# A minibinder for a GntR-type helix-turn-helix protein from Eubacteriales

Target sequence: MFHIDNRSRVPIHQQLQAQIVRYVSLGLLLPDQQLPSVRAMAQQLGINPNTVQKAYAALEMNGVLYTVAGRGAFISPEEDQLSQFKKLAADRFAAAVQAAADAGLTRQELEHIVEEQMERRDRDD

Starting binder: PPRRSIKERFFLFIILLFMVIKDLEESDDEEDRERREYLEYKLDYFTREASRFPEEGSYDDLSPEDQRVYDEMEDLTEELAQ

Backbone model:
Amino acid sequence: MFHIDNRSRVPIHQQLQAQIVRYVSLGLLLPDQQLPSVRAMAQQLGINPNTVQKAYAALEMNGVLYTVAGRGAFISPEEDQLSQFKKLAADRFAAAVQAAADAGLTRQELEHIVEEQMERRDRDD
Amino acid sequence: PPRRSIKERFFLFIILLFMVIKDLEESDDEEDRERREYLEYKLDYFTREASRFPEEGSYDDLSPEDQRVYDEMEDLTEELAQ
Repeated sequence: MFHIDNRSRVPIHQQLQAQIVRYVSLGLLLPDQQLPSVRAMAQQLGINPNTVQKAYAALEMNGVLYTVAGRGAFISPEEDQLSQFKKLAADRFAAAVQAAADAGLTRQELEHIVEEQMERRDRDD
Repeated sequence: PPRRSIKERFFLFIILLFMVIKDLEESDDEEDRERREYLEYKLDYFTREASRFPEEGSYDDLSPEDQRVYDEMEDLTEELAQ
């Protein structure tokens, strides 16, 4: 199922992350399905366990998988993935607000932009 | 196994794209900076275009335009995995 291309310019941990996300997206990895342990995955792929651990840690931090002490890593339920998507959107918006404030936009200008964009969205729905 | 909805696939894709962008932010390499800027443009593009994806339905239920956006998303996912 999983494979690593050592000749690719894409870092190995990113290849693994992308394959896991793709298989979850396609329904080939189901919610609460257990993944191979870090060591087992590293052995199957012929790669450094630290690389697998880096990939799993990033996936966990972003709500794609969860870990249970003494049991291993599992695919997160859809609710956690939606929650992470919303958090990412909120973080990007917060950063944009700070950048706009640094450029000189006032609180009132920012509030007007938000209000205008939400009104536009309501009309288009 | 049942396939996830188009909207759910979009959520997972955005998460993946963000993870790759964050990895690139930690690099001082000019090539990585250029790649990060390209992926940030793609993030903005897909966030805007995929807002139209229906809450329910499958690929075959999408308009031809939305099918093209979905196909571009899958192509980028493949590129990131290579």

The site was mostly helical. The binder's first helix ran from target H13 and Q14, past V21, V24 and S25, to L82, F85 and L88, with N62 alongside. Its second helix reached target R9 and R92, and its fourth lay against target A18 and R22. All structures and binding changes here were computed by a model, not measured.

Each step mutated the best design so far, called the baseline. Residues belong to the binder unless marked as the target's.

## The first helix and the chain ends

Step 1 combined I14V and I15F. I14 had rested on target F85, and I15 on target N62, Q81 and Q84. The mutations greatly loosened predicted binding, and the baseline stood. The complex could not be modelled with confidence. An aromatic ring may have crowded position 15, or valine may have covered target F85 too thinly.

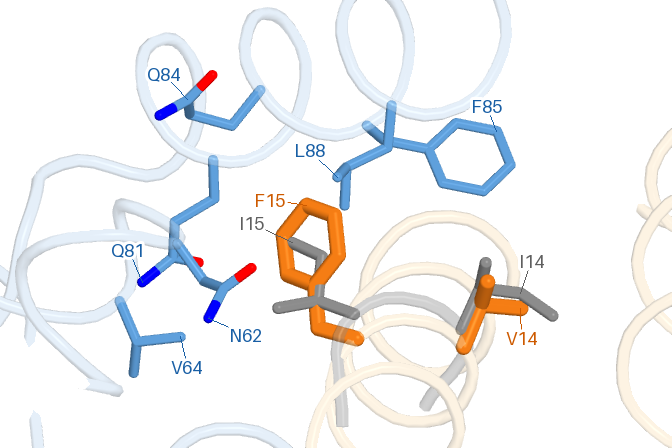
I14V and I15F near target N62, Q81, Q84 and F85, with old side chains gray, new ones orange and target residues blue. Only one of the repeated predictions is pictured each time, with dashes for its possible hydrogen bonds; only those that persist from model to model count as bonds in the text.

Step 2 made R4K and L16S. R4 had lain against target V24 and S25, hydrogen-bonding to the backbone of the former, while L16 touched target A18 and V21. Afterwards the binder was predicted to hold on more loosely, so both were dropped. No reliable arrangement emerged. Since lysine kept the charge, the likelier cost was a small polar serine facing a nonpolar patch.

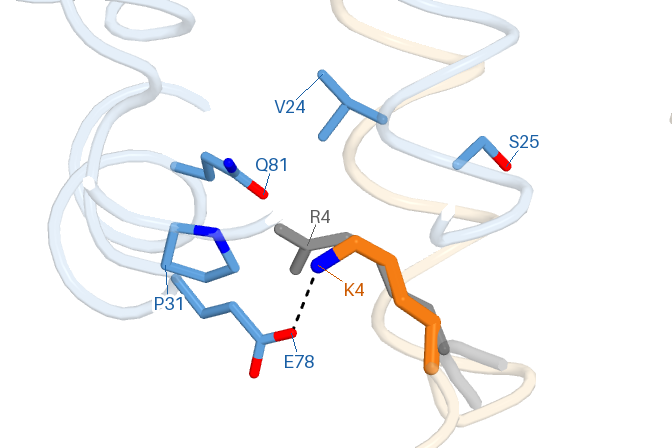
R4K beside target V24, S25 and E78.

Step 3 introduced E74Y and Q82N. E74 had no lasting contact, and Q82 made a backbone hydrogen bond to target S8. Predicted binding stayed about where it was, as did the baseline. Y74 hydrogen-bonded to target R22, but N82 only grazed target S8 and V10, and T77 left target R22. Gains and losses may have cancelled.

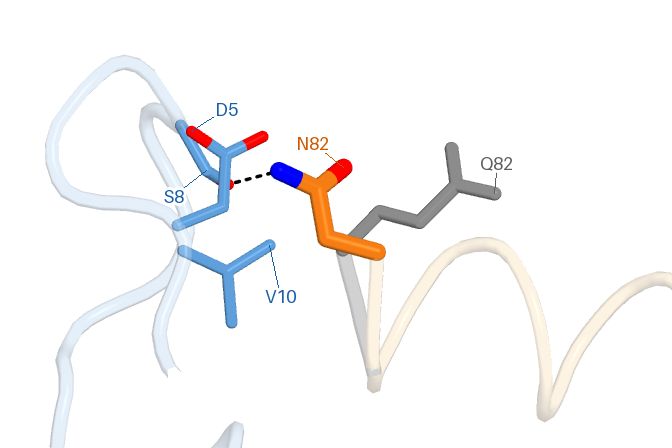
Q82N near target S8 and V10.

Step 4 tried R9T and F10Q. R9 had touched target S25 and L26 and hydrogen-bonded to the backbone of the former; F10 lay on target F85. The pair appeared inconsequential for predicted binding and was not kept. T9 merely brushed target S25 and Q10 found no steady partner, suggesting that neither original contact was essential.

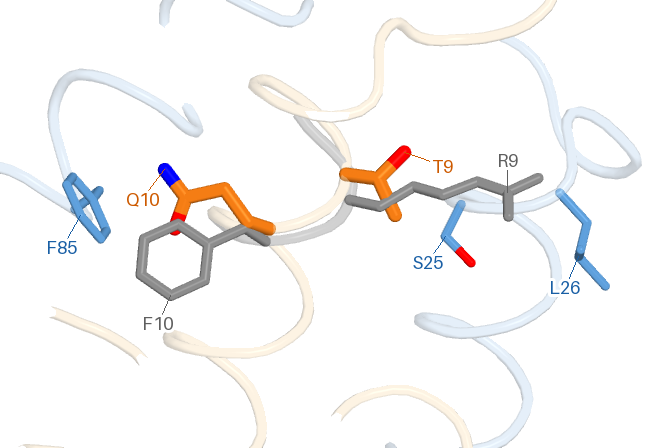
R9T and F10Q with target S25, L26 and F85.

Step 5 paired R4A, at the contact with target V24 and S25, with M19F. M19 had reached among target Q17, A58, L59 and N62. The computed change in binding was a decrease, and the baseline stood. The model gave no trustworthy placement. A rigid ring may not have fitted where flexible methionine did, though losing the arginine could also have mattered.

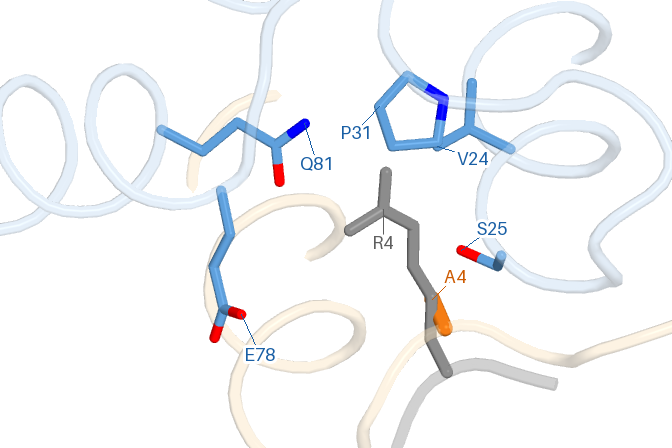
R4A beside target V24, S25 and E78.

Step 6 made E8K and R9F. E8 had pressed against the like charge of target E78, and R9 against target S25 and L26. Together the mutations tightened predicted binding and became the baseline. K8 formed a salt bridge with target E78, F9 lay on target S25, and A81 gained a backbone hydrogen bond to target Q19, although R4 left target V24. Removing the repulsion was a plausible cause, but its share could not be separated from that of F9.

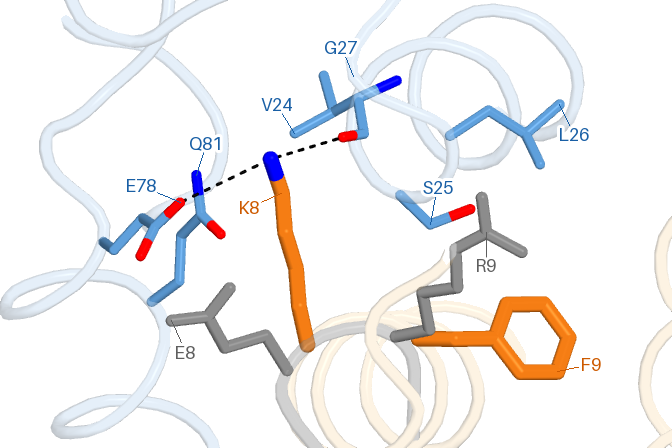
E8K and R9F with target S25, L26 and E78.

## Contacts around target F85 and R22

Step 7 combined F11Y and M19N. F11 had covered target L82 and F85, and M19 sat among target Q17, A58, L59 and N62. The binder was then predicted to hold on more loosely, and neither was kept. Y11 retained both partners, while N19 hydrogen-bonded to target Q17 and N62 but no longer reached target A58 or L59. Polar bonds may have been poor compensation for nonpolar packing.

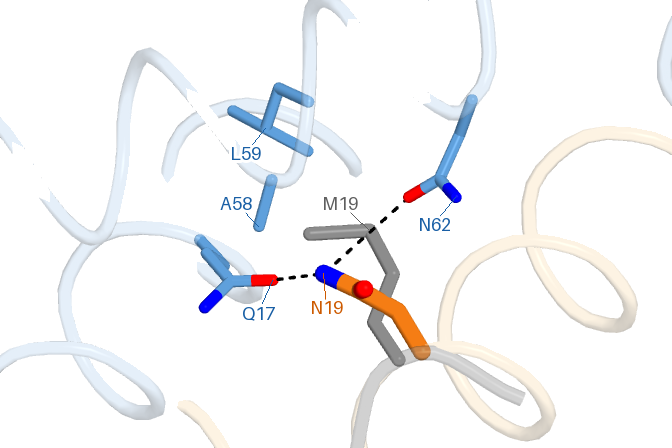
M19N among target Q17, A58, L59 and N62.

Step 8 tried F10A with F11Y, replacing two rings that had touched target F85, with F11 also on target L82. Predicted binding got worse, leaving the baseline in place. A10 lost its contact and Y11 again kept both. Because F10Q had been tolerated and F11Y featured in two declines, the tyrosine was the likelier culprit, perhaps because its hydroxyl was costly to bury beside nonpolar side chains.

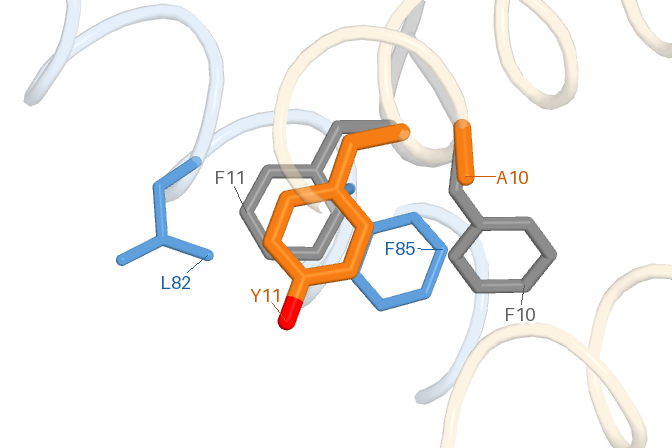
F10A and F11Y beside target L82 and F85.

Step 9 introduced F11I, at target L82 and F85, and T77L, where threonine had leaned on target R22. The pair appeared beneficial to predicted binding and was carried forward. Both residues kept their partners, and I15 made contact with target Q81. Compact isoleucine may have let the first helix settle better, while leucine could lie along the hydrocarbon stem of the target arginine.

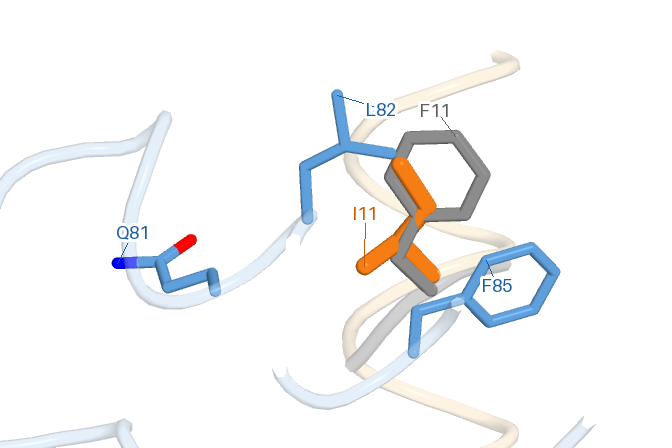
F11I with target Q81, L82 and F85.

Step 10 made L77K and A81L. L77 had touched target R22; A81 had touched target A18, with a backbone hydrogen bond to target Q19. The model predicted a decrease in binding, so the baseline stood. K77 put a positive charge beside target R22, a likely source of repulsion. L81 lay against target A18 and Q19 without the hydrogen bond, which may have added to the cost.

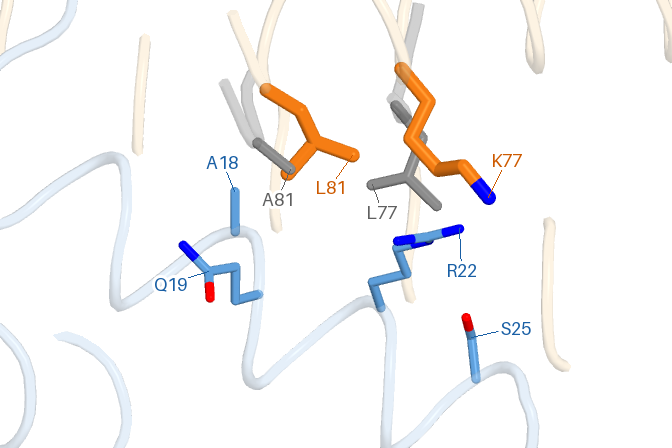
L77K and A81L near target A18, Q19 and R22.

Step 11 paired K8Q, at the salt bridge to target E78, with L77T, which restored the original residue against target R22. These mutations roughly preserved predicted binding and were not adopted. Q8 still touched target E78 and hydrogen-bonded to target Q81, and T77 stayed on target R22. The salt bridge thus seemed dispensable, and the gain in step 9 probably owed more to I11 than to L77.

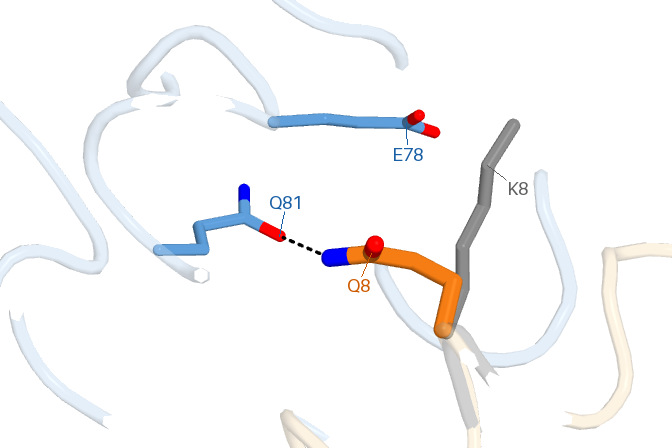
K8Q beside target E78 and Q81.

Step 12 tried F10Y, on target F85, and A81M, at target A18 and Q19. The binder was predicted to hold on about as tightly as the baseline, which remained. Y10 kept its contact, and M81 gave up the backbone hydrogen bond but extended to target R22. Position 81 apparently had room for a flexible chain, pointing further toward K77 as the problem in step 10.

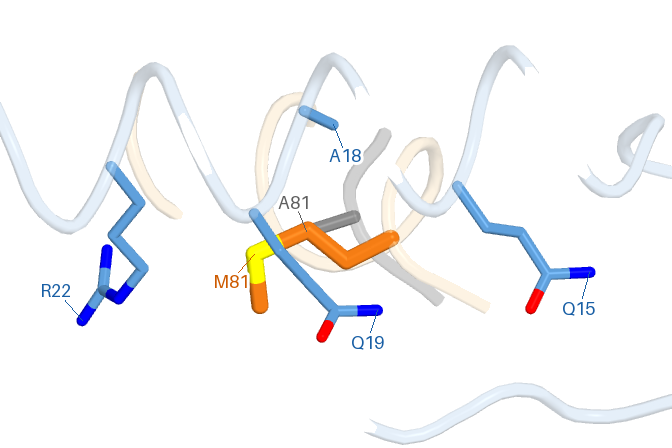
A81M with target A18, Q19 and R22.

Step 13 combined L12F and M19I. L12 had fitted against target V24, S25 and Q81, and M19 against target Q17, A58, L59 and N62. Predicted binding got much worse, and both were discarded. F12 kept the same neighbours, but I19 lost target Q17 and A58, while I11 left target L82 and I15 left target Q81. The ring may have wedged the helix outward, and branched isoleucine probably lacked methionine's reach.

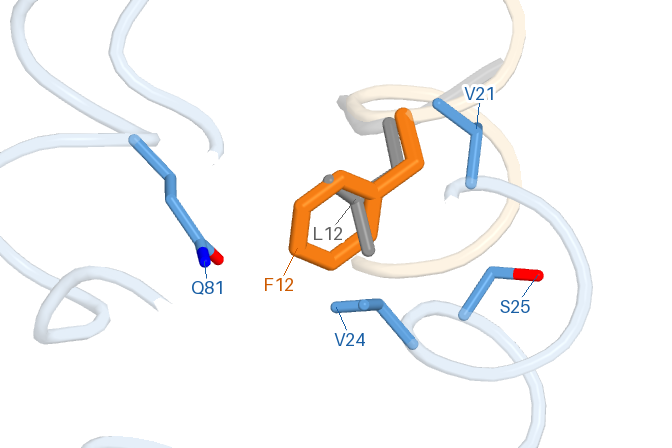
L12F among target V21, V24, S25 and Q81.

## The rim and the middle helices

Step 14 introduced D44E and A81S. D44 had formed a salt bridge with target R92, and A81 contacted target A18 and Q19. The pair appeared to make little difference to computed binding and was left behind. The new residues kept those interactions, as might be expected when charge and approximate size are conserved.

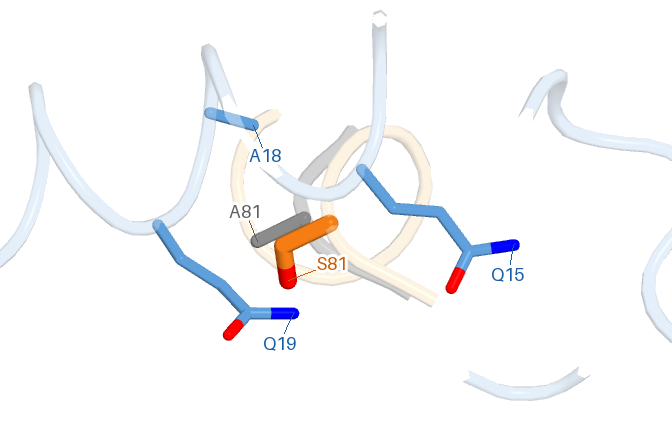
A81S near target A18 and Q19.

Step 15 made R4P and E31M. R4 by then rested on target L26, and E31 formed a salt bridge with target R9. The model registered no real change in binding, and the baseline stood. P4 touched target S25 and L26, while M31 scarcely reached target R9. Neither charge seemed necessary here, consistent with positions 16 and 19 having driven the losses in steps 2 and 5.

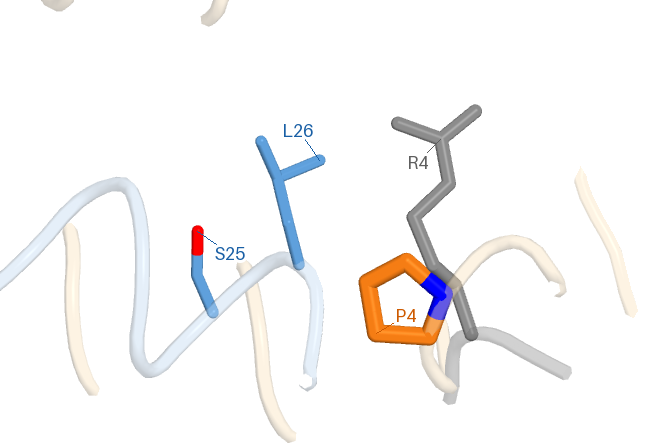
R4P beside target S25 and L26.

Step 16 tried D32E and Q82M. D32 had paired with target R9, and Q82 had its backbone hydrogen bond to target S8. The mutations left predicted binding essentially intact and were not retained. E32 lost the salt bridge, again suggesting that pairing with target R9 contributed little. M82 kept the hydrogen bond, which needed no particular side-chain group.

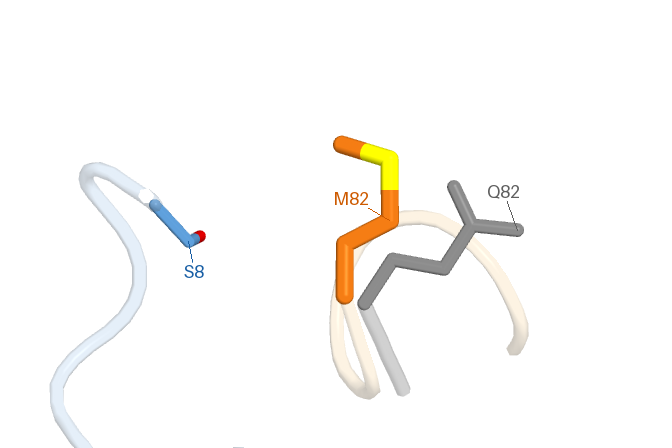
Q82M next to target S8.

Step 17 combined A50E and P54L, at two third-helix positions with no steady target contact. Afterwards the binder was predicted to hold on more tightly, and this became the baseline. L54 reached target F85, and E50 took over the salt bridge to target R92 from D44, while L43 also left that arginine. Extra nonpolar cover, better charge placement or removal of a helix-straining proline could each have helped.

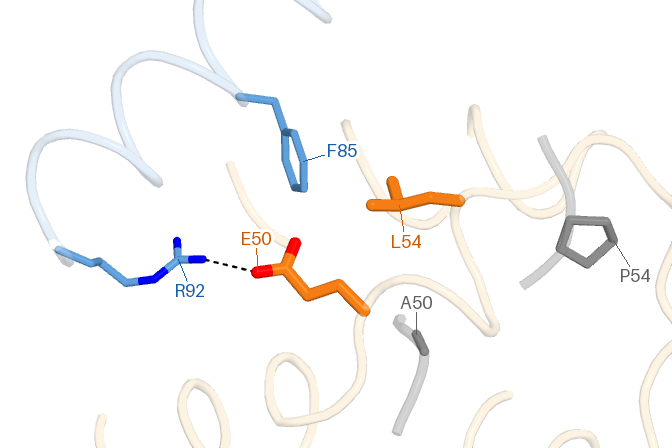
A50E and P54L with target F85 and R92.

Step 18 made L54M, against target F85, and Q82H, at the backbone hydrogen bond to target S8. Predicted binding was about the same, so the baseline stayed. Both contacts survived, suggesting that methionine could stand in for leucine as a flexible nonpolar partner.

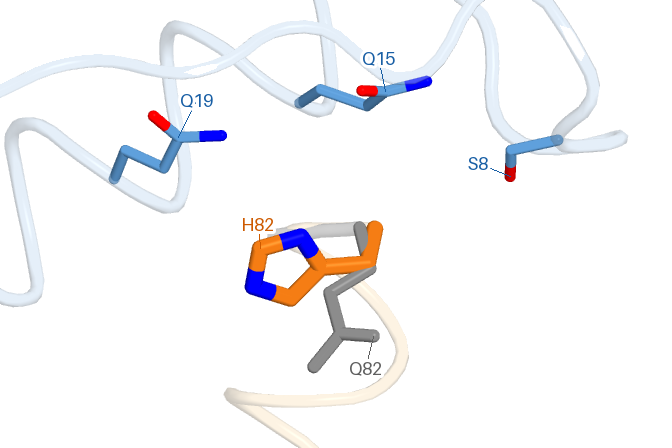
Q82H near target S8, Q15 and Q19.

Step 19 introduced E31F, at the salt bridge to target R9, and L54F, on target F85. The pair appeared detrimental to predicted binding and was dropped. Both rings touched those same target residues, but E50 lost target R92, which returned to L43 and D44. Since E31M had been tolerated, the ring at 54 may have displaced the third helix, though F31 was not ruled out.

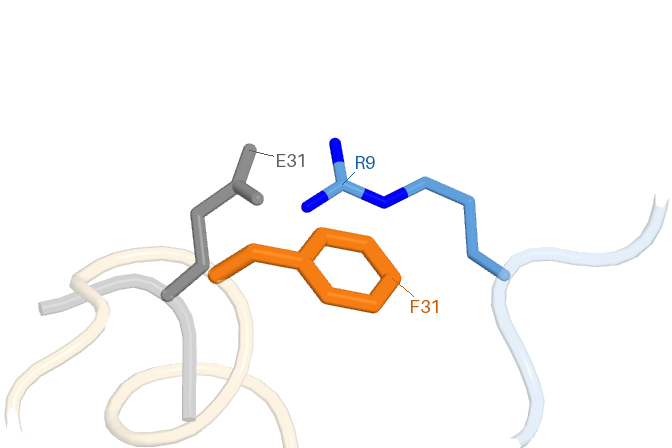
E31F beside target R9.

## What the target wants

The best design came from step 17 and carried E8K, R9F, F11I, A50E, P54L and T77L. Its interface was modelled with confidence, and its predicted binding was far better than that of the starting binder.

Final binder: PPRRSIKKFFILFIILLFMVIKDLEESDDEEDRERREYLEYKLDYFTREESRFLEEGSYDDLSPEDQRVYDEMEDLLEELAQ

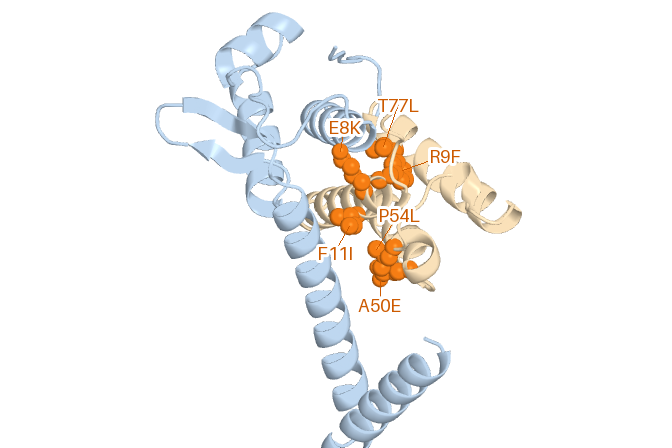
The final complex, with the target pale blue, the binder pale orange and side chains that differ from the start as orange spheres.

Mutations always came in pairs, so preferences at single positions remain inferences. The predictions favored an aliphatic core on the first helix: I11 and I14 on target F85, L12 on target V24 and S25, I15 on target Q81 and Q84, L16 on target A18 and V21, and M19 reaching target A58 and L59. Every pair that replaced M19 lowered predicted binding, as did those containing tyrosine at 11, phenylalanine at 12 or 15, or serine at 16. F18 on target L88 and D23 at target H13 and Q14 completed this face but were never varied.

Around that core, the predictions favored leucine or methionine over an aromatic ring at 54, together with glutamate at 50 facing target R92. They also favored avoiding like charges, with lysine or glutamine at 8 beside target E78, and leucine or threonine at 77 beside target R22. Positions 4, 10, 32, 81 and 82 accepted substitutions with little predicted effect, making them the most plausible places to adjust the binder's other properties.